# Shaping a nanobody against ribosomal protein uS8

The target is bacterial uS8, an RNA-binding protein of the small ribosomal subunit.

Target sequence: MANHDPISDMLTRIRNASEKRHESTKVPASRMSRSIAKVLQQEGFIAEISEQGEGVRTELVLGLKYSGKHRQPTIRSMQRVSKPGLRIYKNTRGLPKVLGGLGVAIISTSKGVMSDRDARKQGVGGEVLCYVY

The binder is a 123-residue nanobody that starts as: QVQLVESGGGLVQAGGSLRLSCAASGRTSSINTMGWFRQAPGKERESVAAIILSDGSAHYADSVKGRFTISRDNSKNTVYLQMNSLKPEDTAVYYCAAEARPTGGAPDDFDYWGQGTQVTVSS

Co-folded model of the target and the binder:
Amino acid sequence: MANHDPISDMLTRIRNASEKRHESTKVPASRMSRSIAKVLQQEGFIAEISEQGEGVRTELVLGLKYSGKHRQPTIRSMQRVSKPGLRIYKNTRGLPKVLGGLGVAIISTSKGVMSDRDARKQGVGGEVLCYVY
Amino acid sequence: QVQLVESGGGLVQAGGSLRLSCAASGRTSSINTMGWFRQAPGKERESVAAIILSDGSAHYADSVKGRFTISRDNSKNTVYLQMNSLKPEDTAVYYCAAEARPTGGAPDDFDYWGQGTQVTVSS
């Protein structure tokens, strides 16, 4: 089994679609991709989340957001942080604030996948999956 | 070392406008991101806006989107915060901050802070 990183694949699909100003993008549905997408929606980086397909072929359809006359993507950057070859964990006090809080760090915790803001509120730390801003 | 000096604060009536400036000096070539924070009495400091100096992209808190604009001058040593349609809840001490890393990394903490400038919005 190669060093597969479905999270990196998801981030790449979203980034590429945003750069090309697409209305939406599709990613394979999984517990993790649903959880990440939910955080992105809660933080205002994507619009709606829907699903299509059946069984193992189920895909998430993520609505992308743009603003202004030049249709600038709401997602300006997505950076994979924790990788299969180098996992990054932080306790509650060590959780990053992306752009002082204007962006989000998505954290995998014992209580689920959530934003750094929500992780602080719950007093939990975890694996830092990615930065979005 | 980087030093940040804010200016432009003051008293303004609700609905008015104010423009803050932040001048950076010292090792400014190492600065990657500059931003504005504010702190009202009895509250935690919160981020208001940030600008990434390499590409000029700007980011805003939801509470100020559409009213505030962050920008930079050609030298990238000064950033501005244009504050329009001011509300009493915008009353705070506003701080300029800079994130400077020797190499690329996570845009997490701001390393340098100004002394702050008071903005008061009266009804």
């Amino acid at each position: 089994m190669a060093n597969h990183d479905p999270i990196s694949d998801m981030l790449t699909r979203i980034r590429n679609a945003s750069e090309k100003r697409h209305e939406s993008t599709k990613v394979p549905a999984s517990r993790m991709s649903r959880s990440i997408a939910k955080v992105l929606q809660q933080e205002g980086f994507i619009a709606e989340i829907s699903e299509q397909g059946e069984g193992v072929r189920t895909e998430l359809v993520l609505g992308l957001k743009y603003s202004g006359k030049h249709r600038q993507p709401t997602i300006r950057s997505m950076q994979r942080v924790s990788k299969p070859g180098l996992r990054i964990y932080k306790n509650t006090r060590g959780l990053p604030k992306v752009l002082g809080g204007l962006g989000v760090a998505i954290i995998s915790t014992s209580k689920g996948v959530m934003s750094d803001r929500d992780a602080r509120k719950q007093g939990v730390g975890g694996e830092v999956l990615c930065y979005v801003y | 070392q980087v030093q940040l000096v804010e200016s432009g604060g003051g008293l303004v009536q609700a609905g008015g406008s104010l423009r803050l400036s932040c001048a950076a000096s010292g090792r400014t070539s190492s600065i990657n991101t500059m931003g504005w924070f504010r702190q009202a009495p009895g509250k935690e400091r919160e981020s208001v806006a940030a600008i990434i100096l390499s590409d000029g992209s700007a980011h805003y808190a939801d509470s100020v989107k559409g009213r505030f604009t962050i920008s930079r001058d050609n030298s990238k040593n000064t950033v501005y915060l244009q504050m329009n349609s001011l509300k009493p809840e915008d009353t705070a001490v506003y701080y300029c901050a800079a994130e400077a890393r020797p190499t690329g990394g996570a845009p997490d903490d701001f390393d340098y802070w100004g002394q702050g400038t008071q903005v008061t919005v009266s009804s």

The site on uS8 combines strand residues Arg76, Gln79, Tyr131 and Tyr133 with loop residues Lys97, Val98, Leu99, Gly100 and Leu102. Numbering is sequential along each chain and follows no antibody scheme. All structures and binding effects here are computed, not measured.

At the start, the nanobody's framework residues Phe37 and Ser47 rest against the target loop. In CDR2, Ile52 and His59 meet target Tyr133, while Ala106, Pro107 and Phe110 of CDR3 together cover target Leu99 and both tyrosines.

## Trial 1

Problem: True or false: the Gly105Arg/Phe110Thr variant is predicted to bind less tightly than the starting design.

Solution: True, its predicted binding is weaker. In CDR3, Phe110 lies against target Leu99 and Gly105 grazes target Gln79. Neither replacement keeps a steady contact, and the binder shifts. Losing the ring that covers a hydrophobic leucine is a plausible cause, though the two mutations are not tested separately.

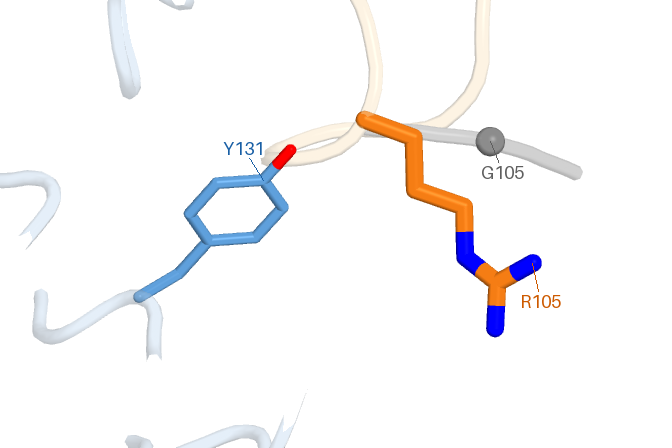
Gly105Arg near target Tyr131, with the old binder laid onto the new pose, the old side chain gray, the new one orange and the target's residues blue. These views use one predicted model apiece and draw its polar contacts as dashes; a bond that most other predictions lack is treated as absent in the text.

## Trial 2

Problem: Is binding to uS8 preserved in the Ala58Arg variant?

Solution: Yes, predicted binding is essentially preserved. Alanine and arginine alike only brush target Arg76 from this CDR2 position. Elsewhere, binder Ser47 gains a hydrogen bond to the backbone of target Leu99, and binder Ile52 meets that leucine. These additions bring no clear benefit, so the mutation is not kept.

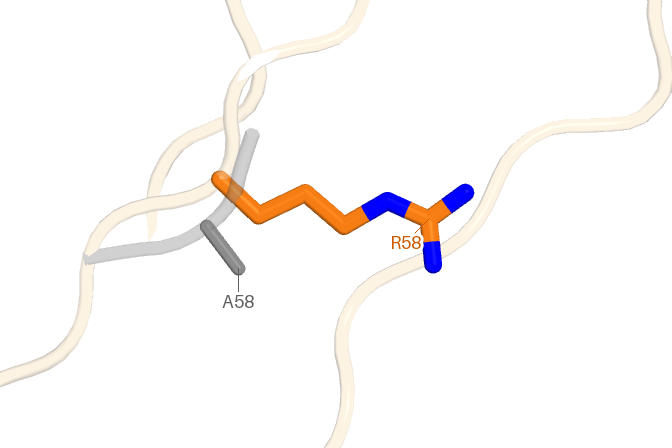
Ala58Arg, with no target residue close enough to draw.

## Trial 3

Problem: Is Pro107Phe likely to hurt the interaction?

Solution: No, the modelled interaction stays about the same. Pro107 in CDR3 touches target Leu99, Tyr131 and Tyr133, and forms a backbone-to-backbone hydrogen bond with Leu99. Phenylalanine keeps those neighbors and adds target Val98, but loses the bond. Extra nonpolar contact may offset that loss. Proline stays.

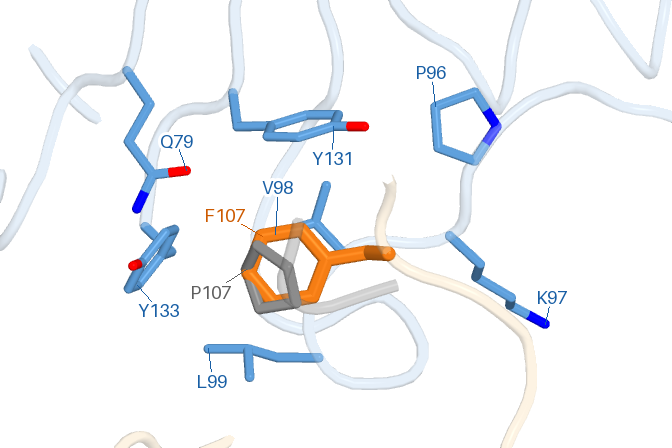
Pro107Phe among target residues including Val98, Leu99, Tyr131 and Tyr133.

## Trial 4

Problem: Is Thr33Phe/Ser57Asp worth synthesizing if the goal is tighter binding?

Solution: No, it is predicted to bind worse. Both original residues make only glancing contact, whereas Phe33 in CDR1 settles on target Leu99 and Asp57 in CDR2 forms a salt bridge with target Arg76. These attractive-looking contacts do not explain the decline. Crowding by the ring, or the cost of stripping water from aspartate, might outweigh them.

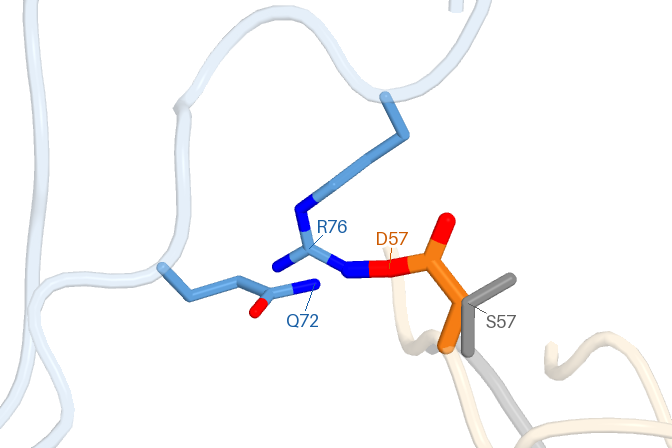
Ser57Asp with target Gln72 and Arg76.

## Trial 5

Problem: True or false: Ala58Ile is expected to bind less tightly than the best design so far.

Solution: True, computed binding weakens. Like alanine, isoleucine at this CDR2 position hardly reaches target Arg76, so the contacts offer no explanation. Since the longer arginine is tolerated, isoleucine's branching near the backbone is a likelier culprit than size alone.

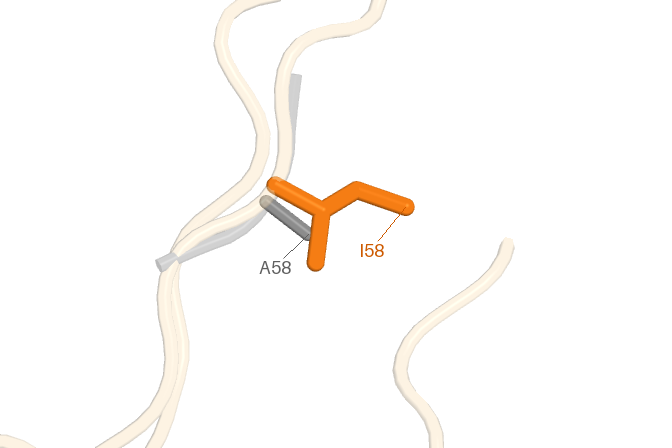
Ala58Ile, with no target residue within drawing range.

## Trial 6

Problem: Does the Pro102Phe variant preserve binding?

Solution: No, predicted binding is reduced. Neither residue at this CDR3 position holds a steady contact with uS8, which suggests an indirect effect. Proline restricts backbone rotation and may help shape the loop that presents the contacting residues.

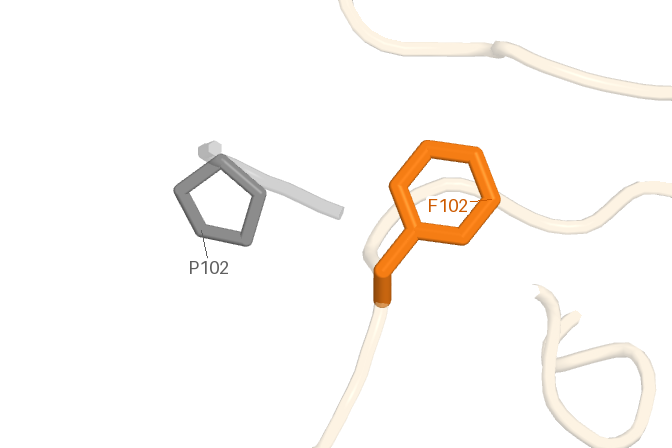
Pro102Phe, with the old binder laid onto the new pose and no target residue near enough to show.

## Trial 7

Problem: Would you expect Ala50Arg to hurt the interaction?

Solution: Yes, it is predicted to hurt it severely. Ala50 in CDR2 lightly touches target Leu102, and with arginine there the binder cannot be placed confidently on uS8. A long, charged side chain probably finds neither room nor a partner beside this nonpolar loop.

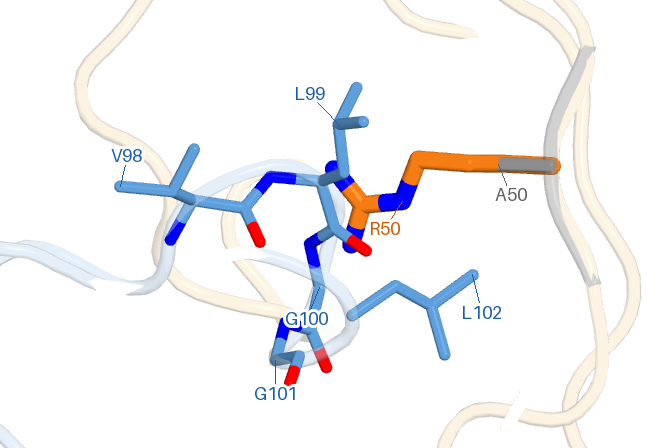
Ala50Arg laid onto the earlier design's pose, beside target residues Val98 through Leu102.

## Trial 8

Problem: If tighter binding is the aim, is Ala50Asp worth making?

Solution: No, its predicted binding is far worse. Alanine's light contact with target Leu102 again gives way to a complex too uncertain to interpret. Aspartate is shorter than arginine and opposite in charge, so the shared result suggests a snug, nonpolar spot that accepts neither charge.

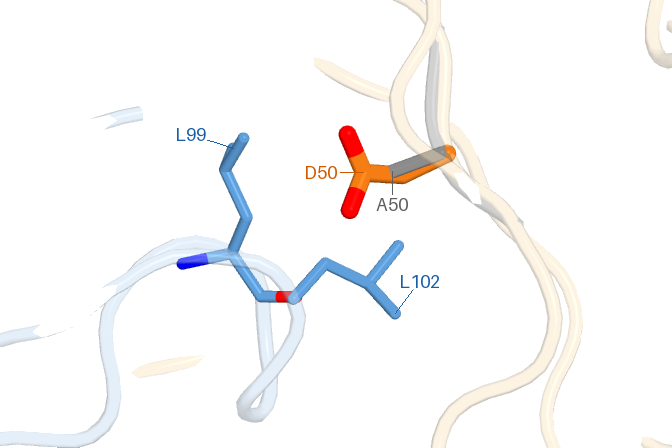
Ala50Asp laid onto the earlier design's pose, with target Leu99 and Leu102.

## Trial 9

Problem: True or false: Thr33Trp has weaker predicted binding than the best design so far, which is still the starting one.

Solution: True, it is predicted to bind less tightly. Threonine in CDR1 only skims target Leu99, while tryptophan presses against it. This echoes Phe33 in trial 4, now without a second mutation. A bulky ring here may disturb neighboring binder residues that already surround the leucine.

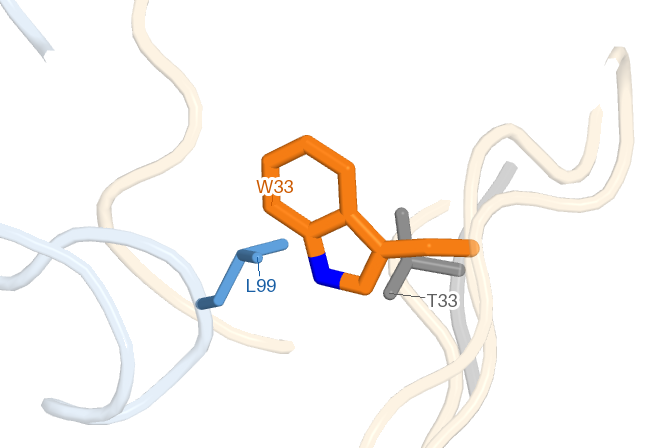
Thr33Trp beside target Leu99.

## Trial 10

Problem: Is binding preserved in Ser57Asn/Gly105Ser?

Solution: Yes, modelled binding is essentially preserved. In CDR2, Asn57 turns a faint contact with target Arg76 into a hydrogen bond. In CDR3, Ser105 loses glycine's slight touch on target Gln79. The new bond may add little because water can satisfy the same groups. Neither mutation is carried forward.

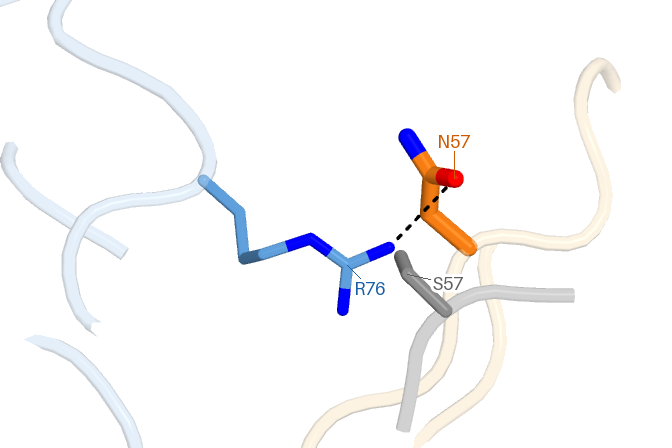
Ser57Asn beside target Arg76.

## Trial 11

Problem: Could you say whether His59Ser/Asp109Glu is likely to hurt the interaction?

Solution: Yes, it is expected to hurt. His59 in CDR2 spans target Arg76, Leu99, Leu102 and Tyr133, but serine reaches only Leu102. A new hydrogen bond from binder Ser47 to the target Leu99 backbone does not compensate. CDR3 position 109 has no lasting contact either way, making the lost ring the likelier, though unproven, cause.

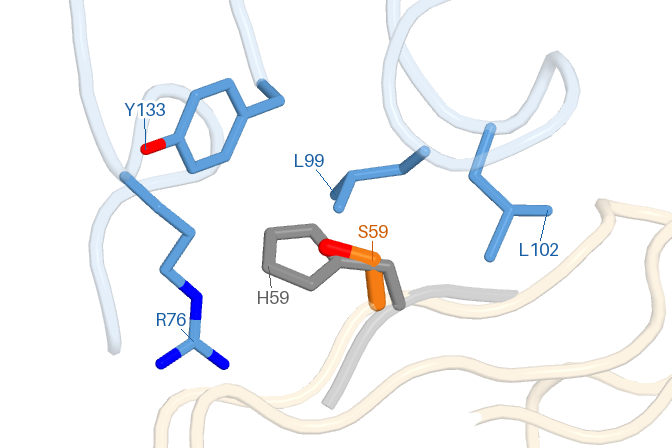
His59Ser with target Arg76, Leu99, Leu102 and Tyr133.

## Trial 12

Problem: Is Asp108Gly worth synthesizing for tighter binding?

Solution: Yes, likely so, as predicted binding improves. Both residues at this CDR3 position only graze target Lys97, Leu99 and Gly100, but neighboring Pro107 now also meets target Val98. Glycine removes a charge and frees the backbone, which may let the two loops fit together more comfortably. This variant becomes the best design so far.

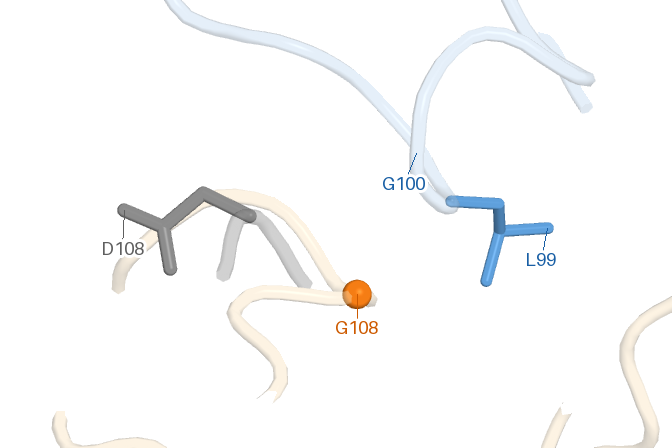
Asp108Gly near target Leu99 and Gly100, with the old binder laid onto the new pose.

## Trial 13

Problem: True or false: adding Thr33Glu to the best design so far weakens predicted binding.

Solution: True, the variant is computed to bind less tightly. Glutamate, like threonine, makes only marginal contact with target Leu99, so the contacts alone do not account for this. Placing a charge in CDR1 beside a hydrophobic side chain may be costly.

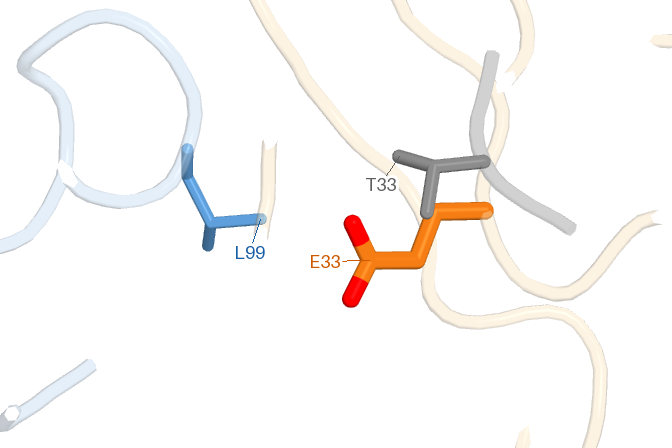
Thr33Glu beside target Leu99.

## Trial 14

Problem: Is binding preserved when His59Trp/Gly105His is added?

Solution: It is predicted to be preserved and improved. Trp59 in CDR2 meets the same target residues as histidine (Arg76, Leu99, Leu102 and Tyr133) with a broader ring. In CDR3, His105 brushes target Gln79 as well as Tyr131, which glycine already grazes.

Elsewhere, binder Ala50 gains contact with target Leu99, and binder Phe110 with target Gly100. Binder Ile52 lets go of target Tyr133, and binder Pro107 of target Val98. Fuller coverage by tryptophan is a reasonable explanation, but neither mutation is tested alone. Both join Asp108Gly in the best design so far.

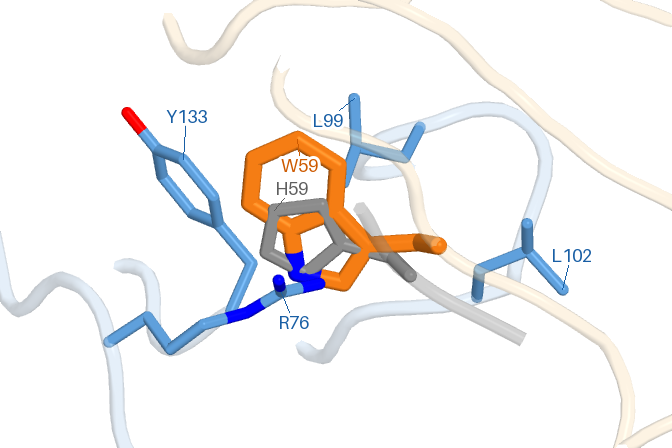
His59Trp with target Arg76, Leu99, Leu102 and Tyr133.

## Trial 15

Problem: Is Thr33Val/Ala58Gly likely to harm the interaction?

Solution: No, predicted binding stays about the same. Valine in CDR1 is close to threonine in size and touches target Leu99 just as lightly. In CDR2, Ala58 by now hydrogen-bonds to target Arg76 through its backbone, which glycine also does. Neither mutation is kept.

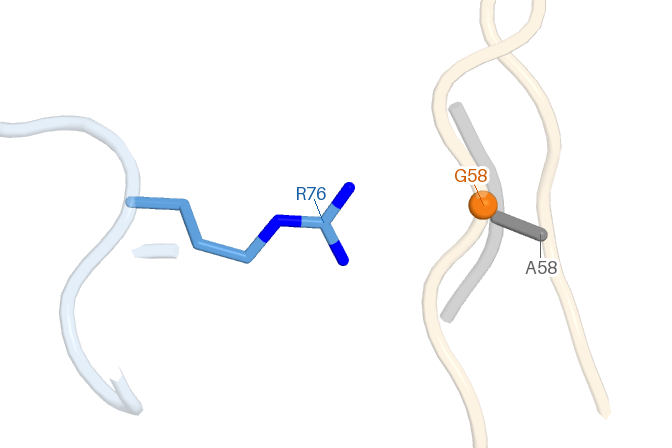
Ala58Gly beside target Arg76.

## Trial 16

Problem: Would Pro107Glu/Gly108Glu be worth making to tighten binding?

Solution: No, it is predicted to bind far worse. In the best design so far, these CDR3 residues form backbone-to-backbone hydrogen bonds with target Leu99 and Gly100, and the proline rests on target Leu99 and Tyr133. With two glutamates, no reliable binding arrangement emerges. Adjacent negative charges probably suit this close, nonpolar fit poorly, though their separate effects are unknown.

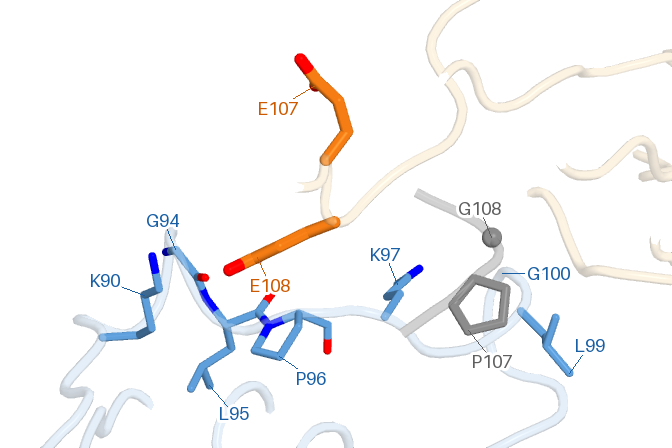
Pro107Glu/Gly108Glu laid onto the earlier design's pose, near target residues including Lys97, Leu99 and Gly100.

## What uS8 wants from a binder

The best design overall comes from trial 14 and carries His59Trp/Gly105His/Asp108Gly: QVQLVESGGGLVQAGGSLRLSCAASGRTSSINTMGWFRQAPGKERESVAAIILSDGSAWYADSVKGRFTISRDNSKNTVYLQMNSLKPEDTAVYYCAAEARPTGHAPGDFDYWGQGTQVTVSS

It is predicted to bind better than the starting design, with moderate confidence in the modelled interface.

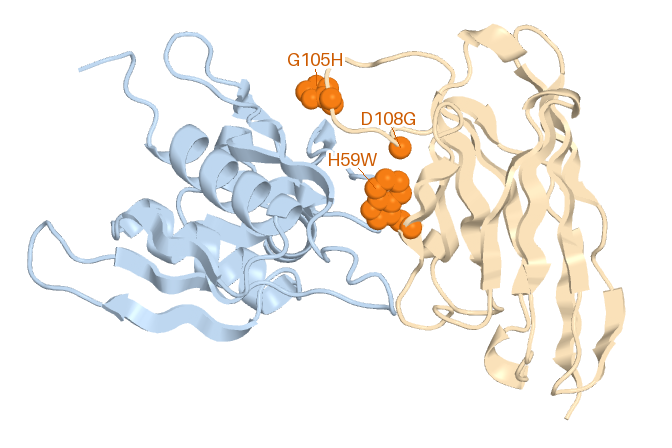
The whole final complex, with the target pale blue, the binder pale orange and the side chains that differ from the start as orange spheres.

The predictions favor a binder that surrounds target Leu99 with nonpolar surface and pairs with the backbone of its loop. Binder position 59 appears to suit a broad aromatic ring spanning target Arg76, Leu99, Leu102 and Tyr133. In CDR3, they favor nonpolar proline or phenylalanine at 107 and glycine at 108, the only mutation that improves predicted binding when tested alone. Binder Phe37, Ser47, Ala106 and Phe110 complete the packing, and the backbone at 58 holds target Arg76.

The predictions also favor keeping binder position 50 small and uncharged, and position 33 compact, like threonine or valine. They argue most strongly against charge at 50 and paired glutamates at 107 and 108. They also disfavor large rings or glutamate at 33, isoleucine at 58 and phenylalanine in place of Pro102. Extra side-chain bonds to target Arg76 bring no evident gain in the combinations tried, so a close fit around the target loop looks like the better priority.